# An antibody Fv against a Rhizobium DUF4263 protein

An aspartate in a loop offered a negative charge at one side of the binding site on the target, a DUF4263 domain-containing protein from Rhizobium. From there the site extended across helices and strands.

Target sequence: MERHVRTMLKLREIDRNFKRRSFNDGVYSATFPFVELANDKPVKILKPIYLGQDDPSRILDHGNKWLFTVNRLKQLLPRDIVFAVEGPTGQSSRRRAFQEAIDQFRASDIQVVDATREHELLEAVRS

Starting Fv: VH: EVQLQQSGAELVKPGASVKLSCKASGYTFTSYRSHWVKQRPGRGLEWIGRINPGNGYIKYNLKFKSKATLTVDKPSSTAYMQLSSLTSEDSAVYYCARGAIEGSLYFDYWGQGTTLTVSS VL: QAVVTQESALTTSPGETVTLTCRSSTGDIDEFYIVNWVQEKPRHLFTGLIGGTDNRKPGVPARFSGSLIGNKAALTITGAQTEDEAIYFCALEHQFPTVFGGGTKLTVL

This is the structural model for those sequences.
């Protein structure tokens, strides 16, 4: 999914504004594939996240990992954080787990967009 | 009982600034977002923005980003909206509304509204 | 910017089921949309009814329900009552800003 997002950004010639960057608080570190810089300071993060796992618990676990990461590194990260999410198809229990995960992202003021829709991705990065 | 008490009506001249207030009671102020909404006759409702007093995060409708400034005072449980460079287009009733941080009820309780009149 | 469209007015009778709809110019309403329904009664008395498409605010009567029907958000009043006469706004958030519909004036005769 990261490669798909990179391809879309490259086709619109905006991929050069985003760099892969790591953040470290002395104990915990994480790497984000799309970090927009202004005057060498991070101003926006775009993180592709796949939440279409076969099992509702794995959907929640994966979402919670990235939620933990953002909250743990909050003082190092820019305020403008966008999760580009691909959810499950079908099955109501997986869809419920997905909805719960994205509700939790929104509670932390993380913007959620549909990773499968080019128009939505482009609006999120241009905003 | 959840209540949002807004400041009284304002009559101001073009070019001035005004600061509207919204005092919250009956709930933990830092556990909910404060939203601001504009209502003009025949123009419906326009969302101005929201502020999360728990983490300080603010989101503006881009239409209002150069017009409105949202702040909070946690000790008094009060949200504020400052409107600058007022014109007749800013004449409206302005509401604050409470929105959940955890969950999707973004407008569950509303203030009574503050009427702003910008008159030359 | 998105345009959110609602019926201008609907008329119903006490005891009938009425459904109000809400559509976005940005596309079919799905799980990436945050849907809220708000009631305005006379003298600017606003209250929330439903958030997240179908989550009823505590204290709102069970006759109010929210759903997605086809490509629209819907507010259904099952067994309308005379006190339900009001203006109903939907509010949609899809990648900011939140956008309100024009409101539906519901008359209960």
């Amino acid at each position: 999914m990261e490669r798909h997002v990179r391809t879309m950004l490259k086709l619109r010639e905006i991929d050069r504004n985003f760099k892969r960057r790591s953040f470290n608080d002395g104990v915990y570190s994480a790497t984000f594939p799309f970090v927009e810089l202004a005057n060498d300071k991070p101003v926006k993060i775009l993180k592709p996240i796949y939440l279409g796992q076969d099992d509702p618990s794995r959907i929640l676990d994966h979402g919670n990992k990235w939620l933990f990461t953002v909250n743990r590194l909050k003082q190092l990260l820019p305020r403008d954080i966008v999760f580009a999410v691909e959810g499950p198809t079908g099955q109501s229990s997986r869809r419920r787990a997905f909805q719960e995960a994205i509700d939790q992202f929104r509670a932390s003021d993380i913007q959620v967009v549909d990773a499968t829709r080019e128009h939505e991705l482009l609006e999120a990065v241009r905003s | 009982e959840v209540q949002l008490q807004q400041s009284g009506a304002e009559l101001v001249k073009p070019g001035a600034s005004v600061k509207l207030s919204c005092k919250a009671s009956g709930y933990t102020f830092t556990s909910y977002r404060s939203h601001w909404v504009k209502q003009r006759p025949g123009r419906g409702l326009e969302w101005i923005g929201r502020i999360n007093p728990g983490n300080g995060y603010i989101k503006y409708n881009l239409k209002f980003k150069s017009k409105a400034t949202l702040t909070v005072d946690k000790p008094s449980s009060t949200a504020y909206m400052q409107l600058s460079s007022l014109t007749s287009e800013d004449s409206a009733v302005y509401y604050c509304a409470r929105g959940a941080i955890e969950g999707s009820l973004y407008f569950d309780y509303w203030g009574q509204g503050t009427t702003l009149t910008v008159s030359s | 910017q998105a345009v959110v469209t609602q019926e201008s007015a609907l008329t119903t009778s006490p005891g009938e089921t009425v459904t109000l709809t809400c559509r976005s110019s940005t596309g079919d309403i799905d799980e990436f949309y945050i849907v809220n329904w708000v009631q305005e009664k006379p003298r600017h008395l606003f209250t929330g009814l439903i958030g997240g498409t179908d989550n009823r605010k505590p204290g709102v009567p069970a006759r109010f329900s929210g759903s997605l029907i086809g490509n629209k958000a819907a507010l259904t009043i099952t067994g309308a009552q005379t006190e339900d006469e009001a203006i109903y706004f939907c509010a949609l958030e899809h990648q900011f800003p939140t956008v309100f519909g024009g409101g539906t004036k519901l008359t209960v005769l």

All structures and binding outcomes here were predicted by computer rather than measured. Numbering is sequential along each chain and follows no antibody scheme. Binder residues carry HC (heavy chain) or LC (light chain), and unprefixed residues belong to the target.

That aspartate, D109, met HC R33, HC N52, HC N55 and HC Y57, while the light chain lay against F98, R106, E120 and the strand from Q111 to D114. Each variant was built on and compared with the reference, meaning the best design so far, initially the starting Fv.

## 1. LC F32R

LC F32, in CDR-L1, nestled among V85, F98, V112, V113 and D114, and its backbone hydrogen-bonded to R106. Predicted binding strength with arginine was far lower than for the reference. The model could not place this variant reliably, probably because a largely hydrophobic pocket accommodates charge poorly.

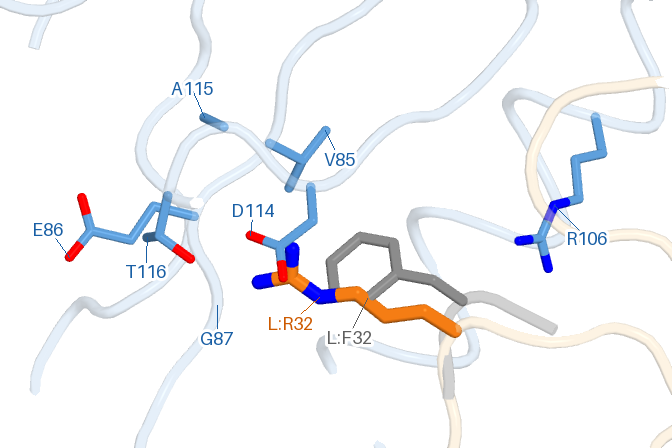
LC F32R overlaid on the reference pose, with the old side chain gray, the new one orange, and target residues including V85, R106 and D114 blue. Here and below, any dashes link polar atoms that lie close in one sampled model; the description keeps to bonds found in a majority of the models.

## 2. HC R33Q

HC R33, in CDR-H1, formed a salt bridge with D109 and a hydrogen bond to the R106 backbone. Against the reference, modelled binding with glutamine was much weaker. No dependable binding geometry emerged. Being shorter and neutral, glutamine presumably could not replace the charge pair.

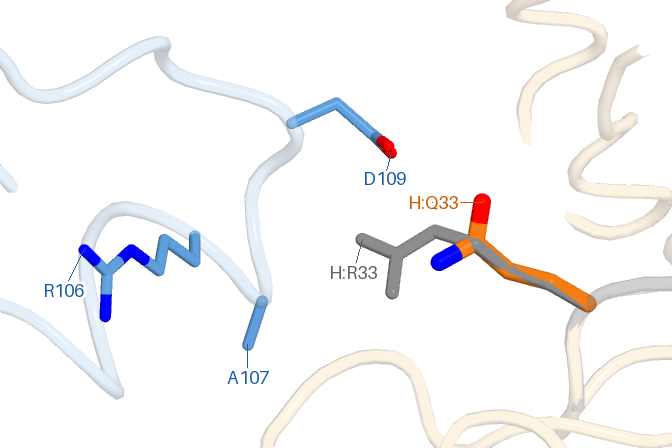
HC R33Q overlaid on the reference pose near R106, A107 and D109.

## 3. LC E31Y

LC E31, in CDR-L1, rested against the helix residue F98. Per the model, tyrosine probably lowered affinity sharply. The complex was too uncertain to assign contacts, though the ring may have been too bulky here.

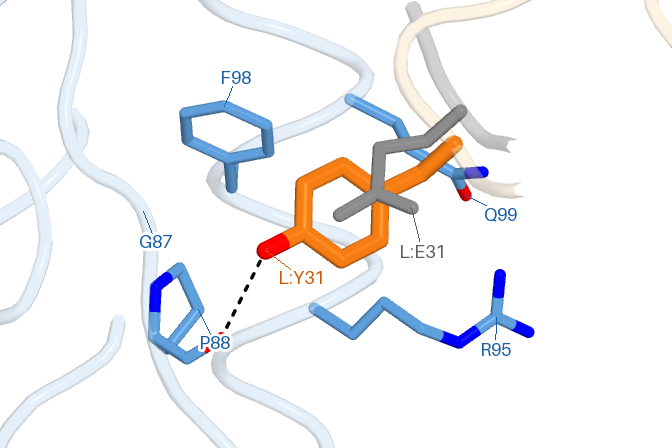
LC E31Y with R95, F98 and Q99.

## 4. HC Y57H

HC Y57, in CDR-H2, lay across the loop residues R79 and D109. Bearing histidine, the binder was predicted to bind less strongly.

The new ring only grazed A107, and the Fv shifted. HC R33 left R106 and D109 for a salt bridge with D103, and HC N52 lost its bond to D109. HC K59 paired with D109, while HC E102 approached the like-charged E100. Tyrosine had likely helped hold the original arrangement.

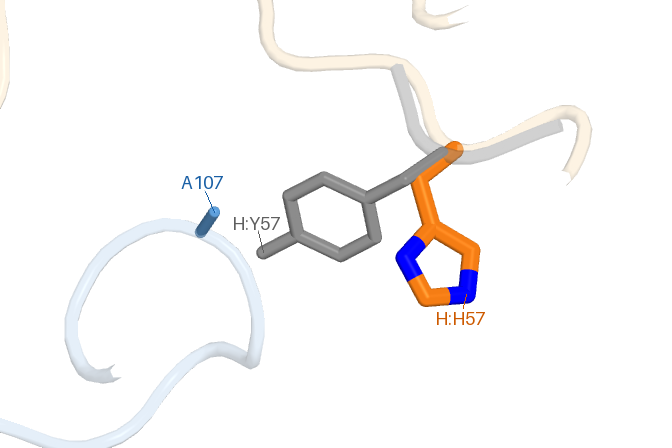
HC Y57H near A107, with the earlier binder overlaid on the new pose.

## 5. HC N52Q

HC N52, in CDR-H2, hydrogen-bonded to D109. The swap to glutamine greatly weakened computed binding, and the Fv found no convincing placement. Glutamine keeps the amide but adds a methylene, so length seemed to matter.

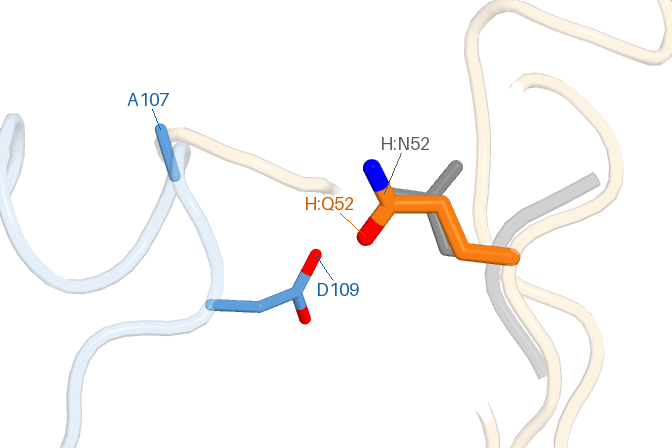
HC N52Q overlaid on the reference pose near A107 and D109.

## 6. HC Y57S

Serine replaced the tyrosine covering R79 and D109. Our model suggested that this hindered recognition of the target. Serine still touched D109 but no longer R79. Elsewhere, LC F96 lost contact with Q111 and LC D30 gained a salt bridge with R117. Like histidine, serine was probably too small to span both loop residues.

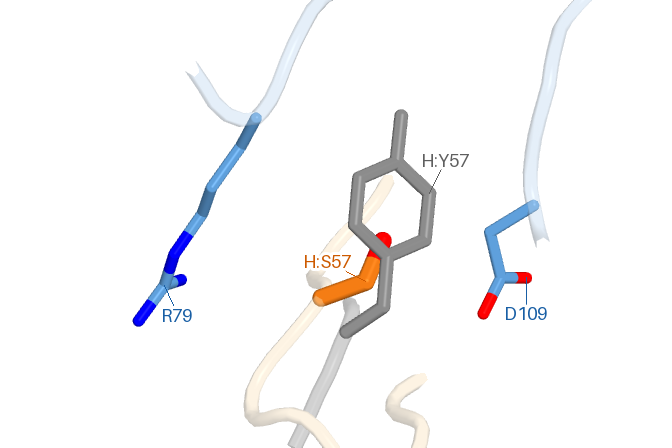
HC Y57S with R79 and D109.

## 7. LC E31F

Phenylalanine replaced the glutamate beside F98. Binding strength in the model seemed far below that of the reference, and no trustworthy complex formed. The parallel with tyrosine suggested a problem with the ring rather than the hydroxyl.

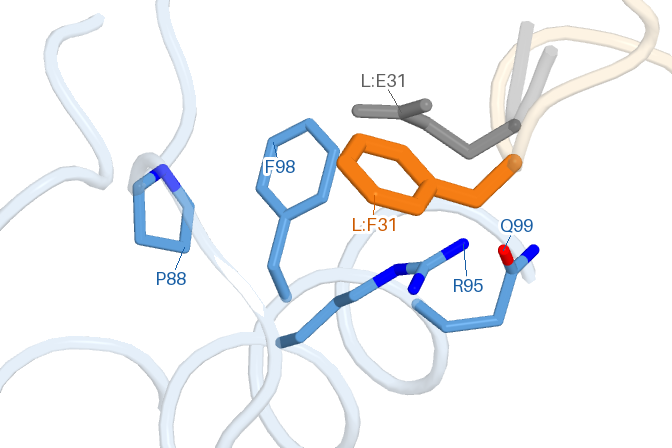
LC E31F with P88, R95, F98 and Q99.

## 8. HC N52D and HC S104K

HC N52 hydrogen-bonded to D109, while HC S104, in CDR-H3, just brushed D103. Compared with the reference, the double swap gave much weaker predicted binding, with no settled orientation. Aspartate beside D109 would plausibly be repelled, but neither swap was tested alone.

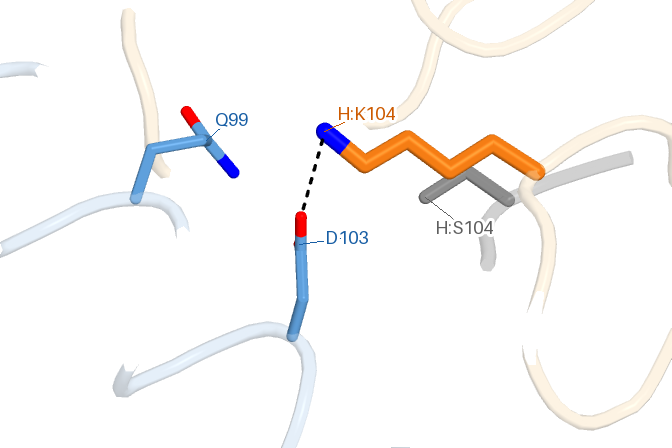
HC S104K with Q99 and D103.

## 9. HC A100P

HC A100, in CDR-H3, had no persistent contact with the target. According to the model, proline probably left affinity about the same, so it was not kept. It made no lasting contact either, although HC S104 gained a hydrogen bond to D103. The loop apparently tolerated a more constrained backbone.

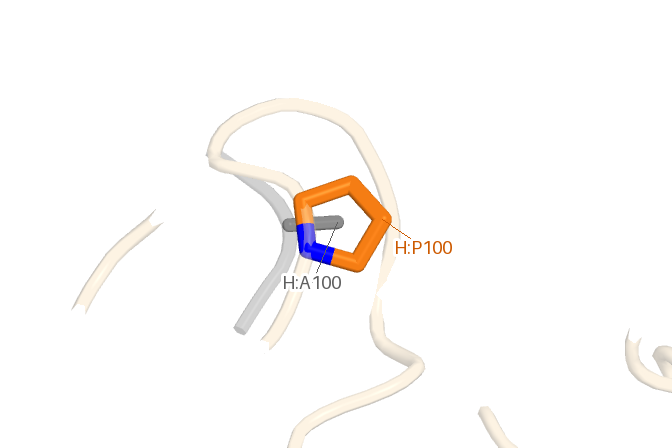
HC A100P, with no target residue near enough to draw.

## 10. HC Y106A and LC F32K

HC Y106, in CDR-H3, lightly touched R106, and LC F32 filled the pocket by V85 and F98. Carrying both swaps, the binder was expected to bind far less strongly. Its position on the target was unresolved. Lysine may have shared arginine's difficulty in the pocket, but losing the tyrosine could also have contributed.

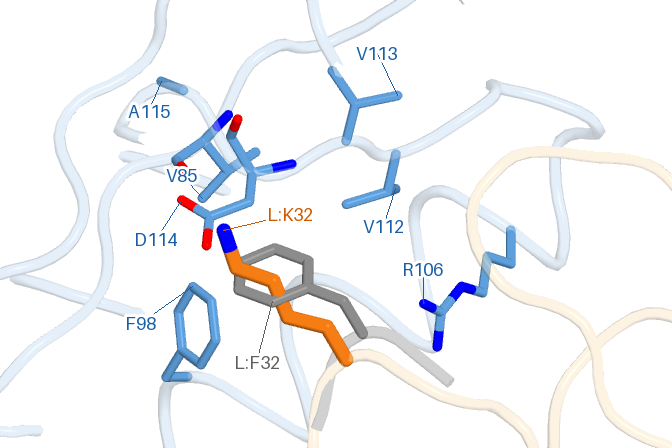
LC F32K overlaid on the reference pose near V85, F98, R106 and V113.

## 11. HC Y57W and LC H94Y

HC Y57 covered R79 and D109, while LC H94, in CDR-L3, leaned on E120 and hydrogen-bonded to it. Together the swaps severely weakened modelled binding and left no reliable contacts to inspect. Either larger ring might have crowded the interface.

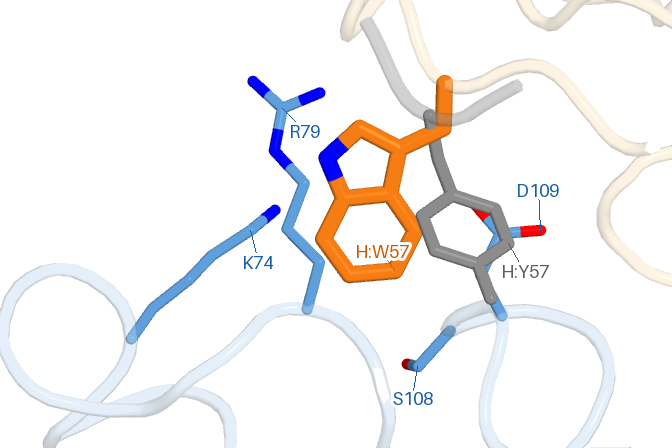
HC Y57W with K74, R79, S108 and D109.

## 12. HC S104R

HC S104 scarcely reached the helix residue D103. Our model suggested that arginine enhanced recognition, and this variant became the reference. Arginine lay against D103 and formed a salt bridge with it. That pairing apparently outweighed the nearness of the positively charged R106.

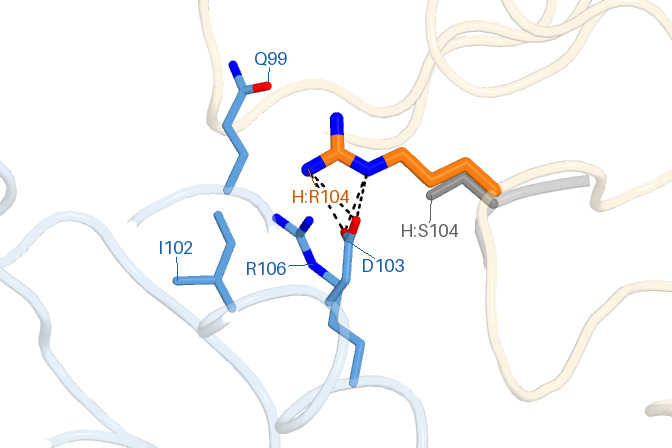
HC S104R with Q99, I102, D103 and R106.

## 13. LC F32V

Valine replaced the phenylalanine seated between F98 and the strand residues. Predicted binding strength fell below that of the new reference.

Valine touched F98 and I102 but lost the strand contacts and the backbone bond to R106, and LC E31 left F98. LC D30 moved from D114 to a salt bridge with R95, HC K59 paired with D80, and HC K65 hydrogen-bonded to the S127 backbone. These gains seemingly could not offset an underfilled pocket.

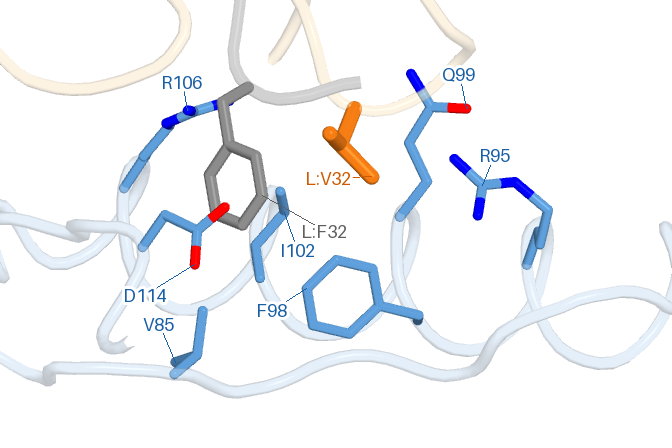
LC F32V with V85, F98, I102 and R106.

## 14. LC E31V

In the current reference, LC E31 touched F98 and also formed a salt bridge with R95. Against that reference, computed binding with valine was stronger, and the swap was carried forward alongside HC S104R.

Valine gave up the salt bridge and sat against F98 and Q99. Considered with the aromatic swaps, which were made before HC S104R, this suggested a spot suited to a compact nonpolar side chain.

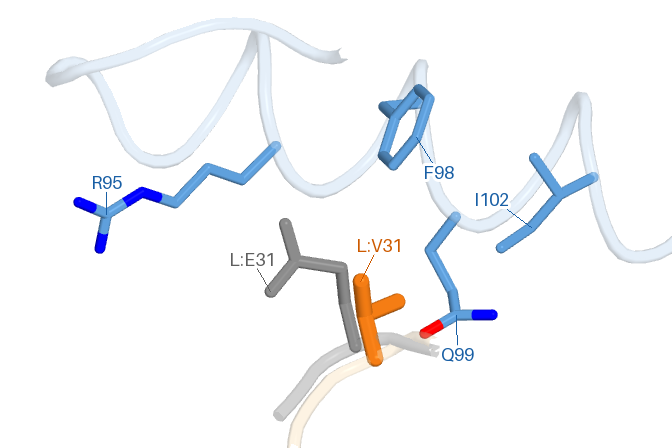
LC E31V with R95, F98, Q99 and I102.

## 15. LC F32R

With HC R104 and LC V31 in place, LC F32 retained its pocket contacts and backbone bond to R106. Per the model, arginine probably cut affinity steeply. Again no credible complex emerged, suggesting that gains elsewhere could not pay for charge in this pocket.

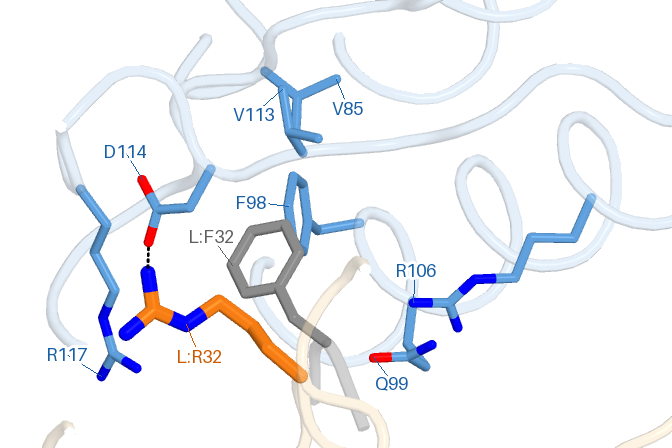
LC F32R with V85, F98, V113 and D114.

## 16. HC R33I

HC R33 still linked D109 and the R106 backbone. Bearing isoleucine, the binder was predicted to bind much less strongly, and its placement was uncertain. As with glutamine, the likely cause was the loss of arginine's reach and charge.

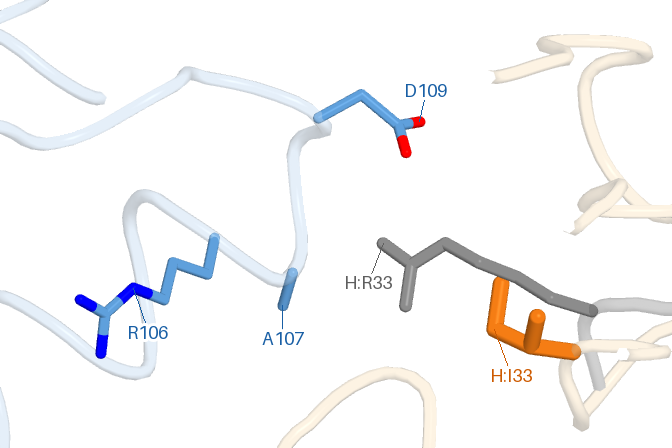
HC R33I with R106, A107 and D109.

## 17. HC G56D and HC E102K

HC G56, in CDR-H2, hydrogen-bonded through its backbone to R79, and HC E102, in CDR-H3, skimmed A107. The paired swaps strengthened predicted binding, and both were kept.

Aspartate made only marginal contact with R79, without the backbone bond, and lysine merely skimmed A107. These contacts did not explain the gain, and neither swap could be credited alone.

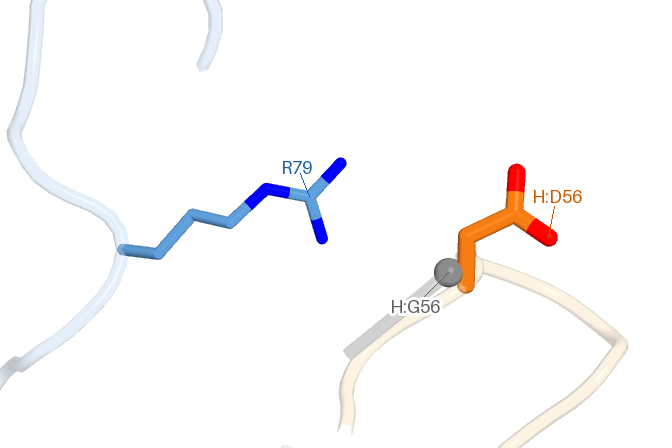
HC G56D with R79.

## The resulting design

The best design combined HC G56D, HC E102K, HC S104R and LC E31V. Its predicted binding was far stronger than at the start, and its interface was modelled with confidence.

Final Fv: VH: EVQLQQSGAELVKPGASVKLSCKASGYTFTSYRSHWVKQRPGRGLEWIGRINPGNDYIKYNLKFKSKATLTVDKPSSTAYMQLSSLTSEDSAVYYCARGAIKGRLYFDYWGQGTTLTVSS VL: QAVVTQESALTTSPGETVTLTCRSSTGDIDVFYIVNWVQEKPRHLFTGLIGGTDNRKPGVPARFSGSLIGNKAALTITGAQTEDEAIYFCALEHQFPTVFGGGTKLTVL

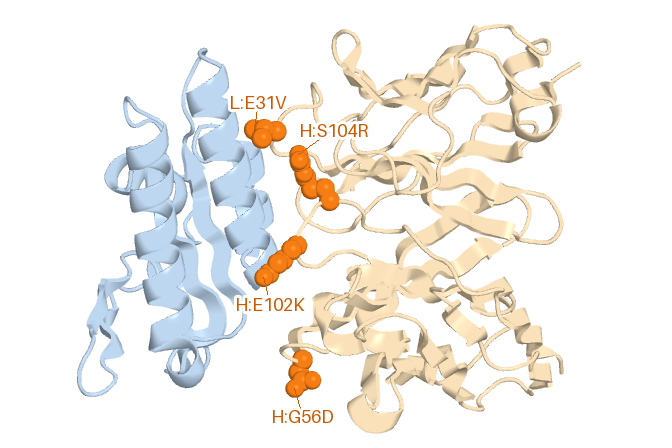
The final complex, with the target pale blue, the binder pale orange, and side chains changed from the start as orange spheres.

## What this target wants

Around D109, the predictions favored arginine at HC 33, a short amide at HC 52, and tyrosine at HC 57 to reach R79 as well. In the pocket by V85 and F98, they favored phenylalanine at LC 32. Along the helix, they preferred a compact valine at LC 31 and a long, positive arginine at HC 104 facing D103. HC D56 and HC K102 were supported only as a pair.

The predictions argued against positive charge or a small side chain at LC 32, aromatic rings at LC 31, shorter neutral residues at HC 33, a longer amide at HC 52, and smaller side chains at HC 57.